Q: What chemical problem does this site pose?

A: The target, a phage tail protein from Escherichia coli, presents aromatic side chains among charged ones, many of them basic. A binder has to cover the nonpolar surface while satisfying the charges around it. All structures and outcomes here are model predictions, plausible but untested.

Q: The binder is a nanobody, and both chains are numbered sequentially.

Target: MRVFTCDFKVEANERDSFEKFLARHEGYKSFFWRPPGINRKIRVVCRTWSATEHITYTDFSCQFDEVVI

Starting nanobody: QVQLQESGGGLVQAGGSLRVSCAASGRLSSRHIVAWFRQAPGKEREFLAAMNSGGRTEYGDSVRGRFTISRDYAKNSVDLQLDGLRPEDTAVYYCAATFFGDPSDEEDEYEYWGQGTQVTVSS

Predicted starting complex, target first:
Amino acid sequence: MRVFTCDFKVEANERDSFEKFLARHEGYKSFFWRPPGINRKIRVVCRTWSATEHITYTDFSCQFDEVVI
Amino acid sequence: QVQLQESGGGLVQAGGSLRVSCAASGRLSSRHIVAWFRQAPGKEREFLAAMNSGGRTEYGDSVRGRFTISRDYAKNSVDLQLDGLRPEDTAVYYCAATFFGDPSDEEDEYEYWGQGTQVTVSS
């Protein structure tokens, strides 16, 4: 099972939307994601994330764990 | 935060075509996934198509080759072209969206839903 450490620069007006998306998955619900450089989608869970606020954007650092159904 | 409104439904003869549109009242970002589902009376909601902002698409097996999802950036809308319509395609067609991820056929992934537009196909 692969683990991905991902950074997303999210514009300030979208920060709440991304945080809401992550929160609704509650750290255990899976979603589909297509990793950069891999030409296929995989199913992942985001168990943990952190946010660093900047003036015009927020950096989200996420850990996506690949899961198998 | 994002409100979706479907349009373009109506009555059409079998073999005909129809275009349904999903307009967003809020801004759809470069990350949003938009999907179309439908629900016929007494049936479960069925996945039709989904796309991301980069044009990547997924189609349900029952409509692959007949329905085409596309994006209109000027209208801030995502459209579904319905070709080769059959009476079995009669349903309420729903637009749905979520902020992040990859196109998905799972309705629980979608945060925002429109009210639906009726498509009726007569024989």

What does F99Y+E106D+E109K in the nanobody's CDR3 do?

A: It is predicted to be strongly deleterious, with no reliable binding pose. In the parent sequence, F99 rests on target E14, S17 and F18, E106 pairs with target R43, and E109 lies by target R24. An added hydroxyl, a shorter acid or a charge reversal could each be responsible.

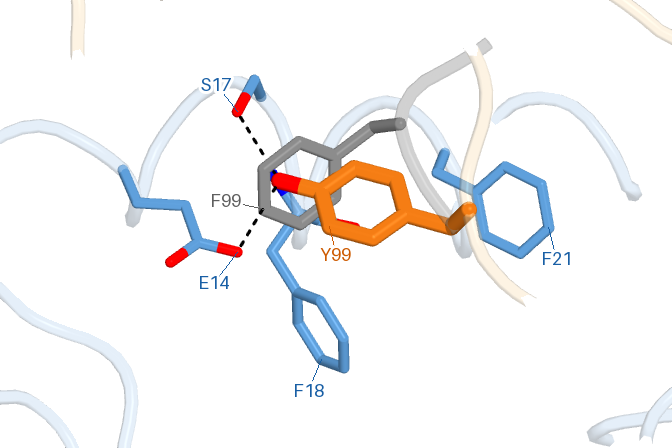
F99Y beside target E14, S17, F18 and F21, with the old side chain gray, the new one orange and target residues blue. In every panel, a dashed line is a polar contact in that particular model; only those that persist from model to model count as bonds in the text.

Q: And D102E+S104A+D105E, also in CDR3?

A: This design is predicted to be neutral, so the parent sequence stays. E102 keeps the backbone hydrogen bond to target F32 and the salt bridge to target R34. A104 still lies against F32, and neither acid at 105 makes a lasting contact.

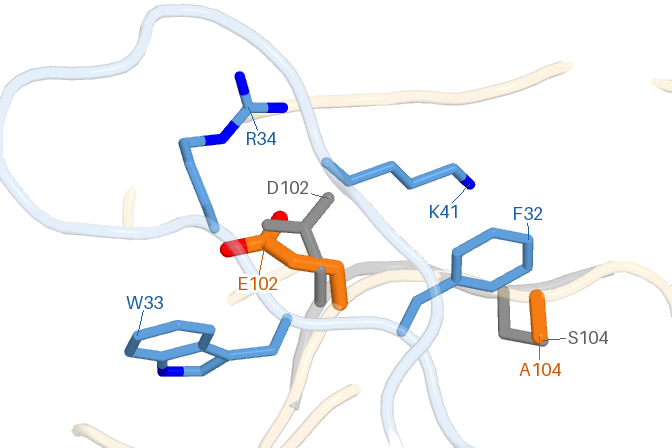
D102E and S104A with target F32, W33, R34 and K41.

Q: What about R56Y+E109Q?

A: The pair is expected to enhance affinity and becomes the parent sequence. In CDR2, tyrosine keeps the contact with target R34 without placing a positive charge beside it, which plausibly relieves repulsion. Q109 stays on target F31 and trades a hydrogen bond with target R24 for one to the backbone of target S30. Either change could supply the gain.

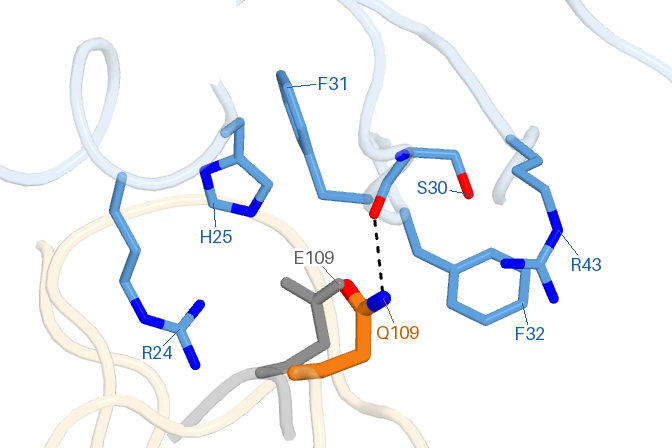
E109Q among target R24, H25, S30, F31, F32 and R43.

Q: How does Y110D+Y112F fare?

A: It is expected to reduce affinity sharply, and no dependable pose emerges. In the parent sequence, Y110 bonds to target R24 through its backbone, while Y112 only grazes target K20. The Y110 ring may support the CDR3 loop, but these contacts do not establish that.

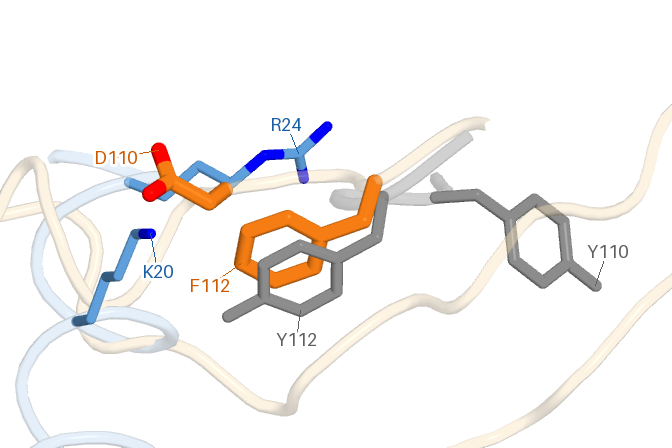
Y110D and Y112F overlaid on the parent's pose, near target K20 and R24.

Q: And G101S+P103Q?

A: The prediction is strongly deleterious, with the pose unresolved. G101 lightly touches target F32 in the parent sequence, and the P103 backbone bonds to target K41. Replacing glycine and proline together may alter the shape of CDR3.

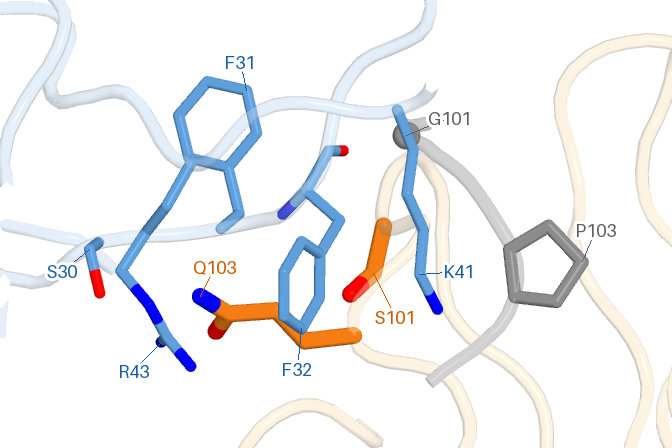
G101S and P103Q overlaid on the parent's pose, with target S30, F31, F32, K41 and R43.

Q: What happens with Y56E+Y110F?

A: This design is expected to reduce affinity greatly. E56 gains a salt bridge to target R34, but F110 no longer bonds to target R24, and the hydrogen bonds from binder D108 and Q109 to target R24 and S30 disappear. A new charge pair apparently cannot offset a loosened CDR3.

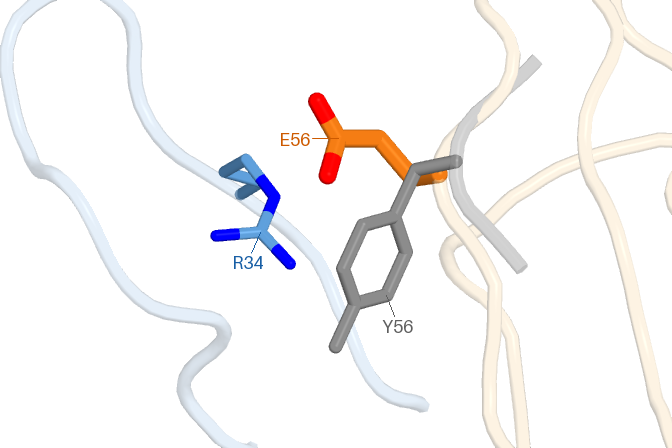
Y56E beside target R34.

Q: What of R31F+F100Y+Y110N?

A: It is predicted to be highly deleterious, leaving no trustworthy pose. Phenylalanine cannot reproduce the bonds from R31, in CDR1, to target E14 and the backbone of target K9. F100 occupies a pocket of target F8, F18, F21, F31, W33 and F64, where a hydroxyl may be unwelcome. With Y110 also replaced, no single cause stands out.

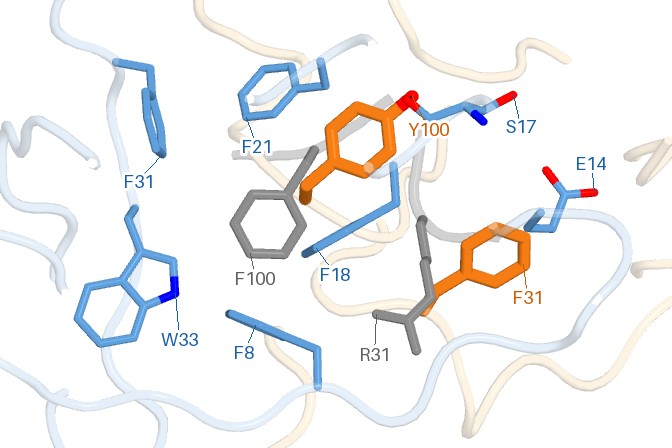
F100Y and R31F with target F8, E14, S17, F18, F21, F31 and W33.

Q: And G54R+P103D?

A: These substitutions are expected to reduce affinity. R54 reaches from CDR2 to the backbone of target R34 and P35, and D103 shifts from target K41 to target F31 and F32. Binder F100 loses F31, S104 loses F32, and E106 loses its salt bridge to target R43, so the new bonds seem to cost established ones.

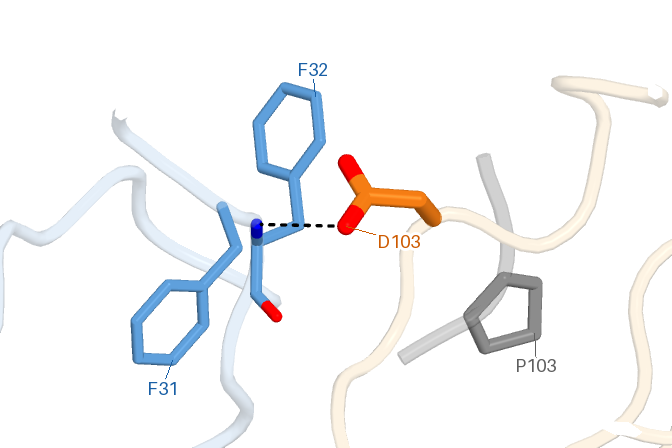
P103D next to target F31 and F32.

Q: What does D102E+S104P+Q109E do?

A: It is predicted to be deleterious. E102 preserves the aspartate's contacts, but P104 now only brushes target F32. E109 pairs with target R43 in place of binder E106, giving up target S30 and F31. Since D102E also appears in a neutral design, the other substitutions are likelier causes.

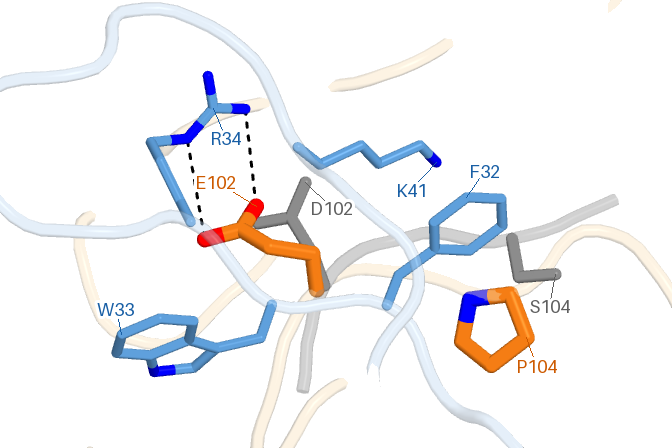
D102E and S104P against target F32, W33, R34 and K41.

Q: How about V34M+P103T?

A: This design is predicted to be beneficial and is the new parent sequence. T103 retains the backbone hydrogen bond to target K41 and adds one through its hydroxyl, which proline lacks. That is a plausible source of the gain, although M34, in CDR1 and without steady target contact, could act indirectly.

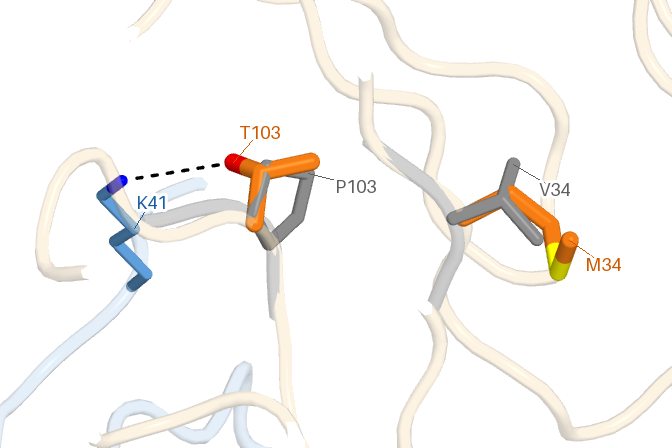
P103T and V34M, shown with target K41.

Q: And Y56Q+F99R+Y110T?

A: It is expected to reduce affinity severely, and the binder has no reliable placement. Y56 only skims target R34 in the parent sequence, so more suspicion falls on swapping the F99 ring for a charge near target F18, or on removing the Y110 ring.

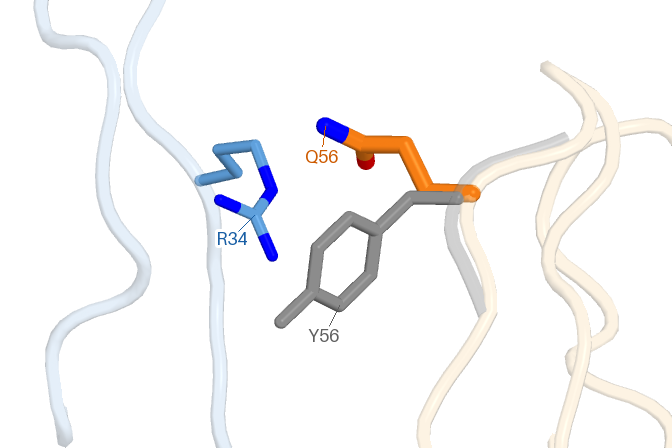
Y56Q overlaid on the parent's pose, by target R34.

Q: What comes of H32Y+S53G+D108Q?

A: The combination is expected to enhance affinity and is carried forward. Y32 in CDR1 grazes target S17, G53 in CDR2 makes no lasting contact, and Q108 loses the aspartate's backbone bond to target R24, as does binder Y110. However, binder T98 now bonds to R24, and E111 forms a salt bridge with target K20. The benefit may come from this rearrangement.

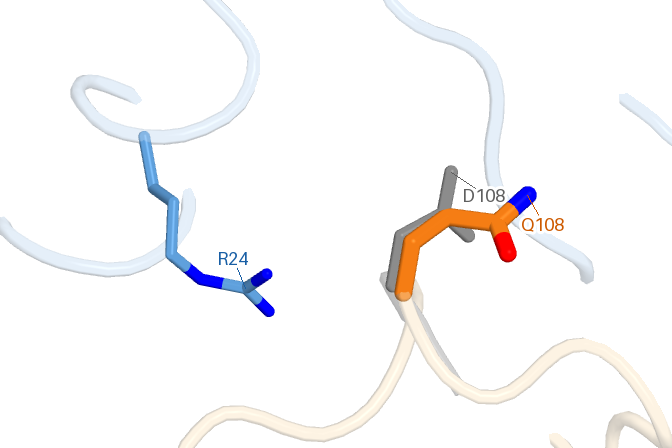
D108Q near target R24.

Q: And Y56Q+T98D?

A: The predicted effect is neutral, and the parent sequence is kept. Q56 hydrogen-bonds to target R34, while D98, in CDR3, turns the hydrogen bond with target R24 into a salt bridge and touches target F21. Binder Q109 switches from target S30 to H25. The cost of taking these polar groups out of water may cancel their new bonds.

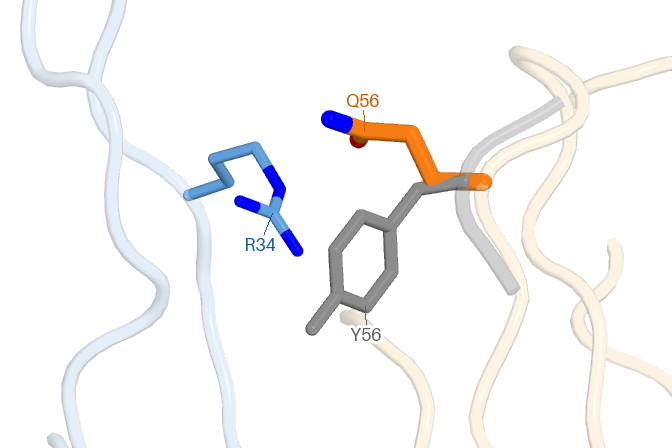
Y56Q alongside target R34.

Q: What about S29Y+F99H?

A: This pair is predicted to be strongly deleterious. In CDR1, Y29 loses the serine's hydrogen bond to target E14, and binder R31 lets go of target K9. H99 bonds to target S17 and the F18 backbone but no longer covers E14. Both changes may loosen this edge of the site.

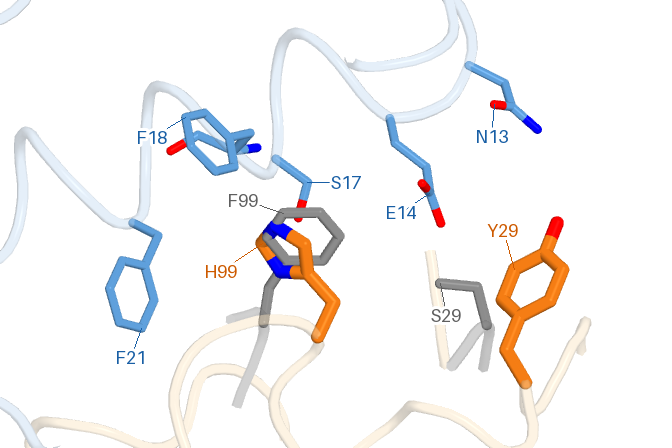
F99H and S29Y with target N13, E14, S17, F18 and F21.

Q: How does R27Q+G101I fare?

A: It is expected to reduce affinity. Q27, in CDR1, loses the arginine's faint contacts with target E11, N13 and E14. I101 settles on target F21 and F31 while binder F100 loses F31, suggesting that the added bulk competes with the neighboring ring.

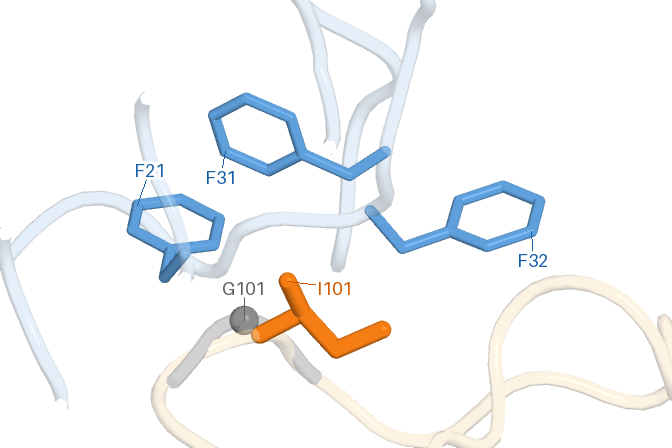
G101I against target F21, F31 and F32.

Q: And Y32F+F99P+F100L?

A: The design is predicted to be very deleterious. Binder position 32 still grazes target S17, but P99 loses target E14 and F18. L100 reaches target L22 yet misses target F31 and W33, and binder D102 and S104 come off target F32. The smaller side chains probably fit this surface less well.

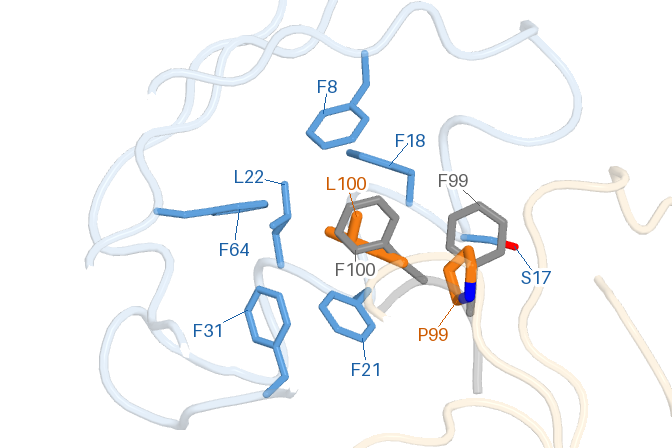
F100L and F99P among target F8, S17, F18, F21, L22, F31 and F64.

Q: What does F100V+T103L do?

A: It is expected to reduce affinity greatly. V100 reaches only target F18 and F21, leaving much of the pocket unfilled. L103 keeps the backbone bond to target K41 but has no hydroxyl to add to it. Both losses probably matter.

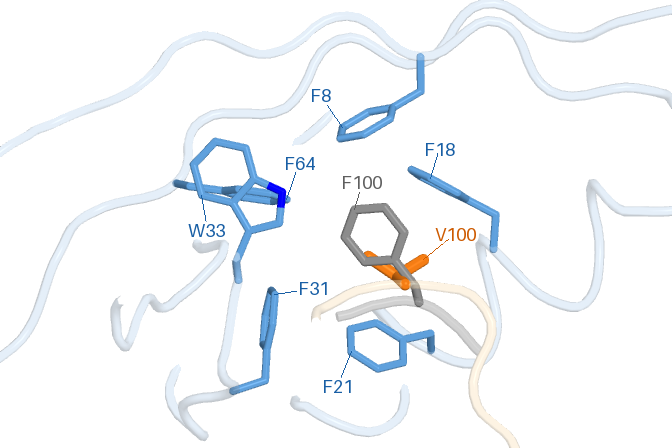
F100V with target F8, F18, F21, F31, W33 and F64.

Q: Which design is best overall?

A: The one combining R56Y+E109Q, V34M+P103T and H32Y+S53G+D108Q. It is expected to enhance affinity greatly over the start, and its modelled interface is confident.

Final nanobody: QVQLQESGGGLVQAGGSLRVSCAASGRLSSRYIMAWFRQAPGKEREFLAAMNGGGYTEYGDSVRGRFTISRDYAKNSVDLQLDGLRPEDTAVYYCAATFFGDTSDEEQQYEYWGQGTQVTVSS

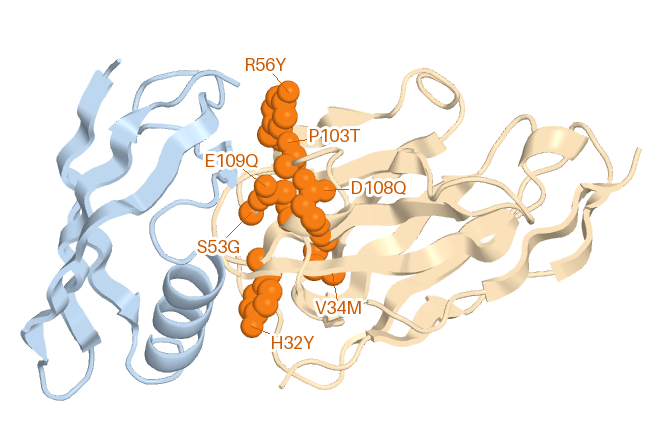
The final complex, with the target pale blue, the binder pale orange and side chains that differ from the start as orange spheres.

Q: What does this target want from a binder?

A: The predictions favor phenylalanine at binder position 100, filling the aromatic pocket, and at 99, covering target E14, S17 and F18. Beside them, they favor glycine at 101, an acid at 102 for target R34 with its backbone bonded to target F32, and threonine at 103 for target K41.

Around this core, binder E58, E106 and E111 pair with target K41, R43 and K20, while binder S29 and R31 hold target E14. Uncharged polar or aromatic residues suit 56, and glutamine suits 109.

The predictions argue against shrinking F99 or F100, making them more polar, replacing Y110, or adding contacts that displace existing ones. Because substitutions always come in groups here, each single-position preference remains an inference.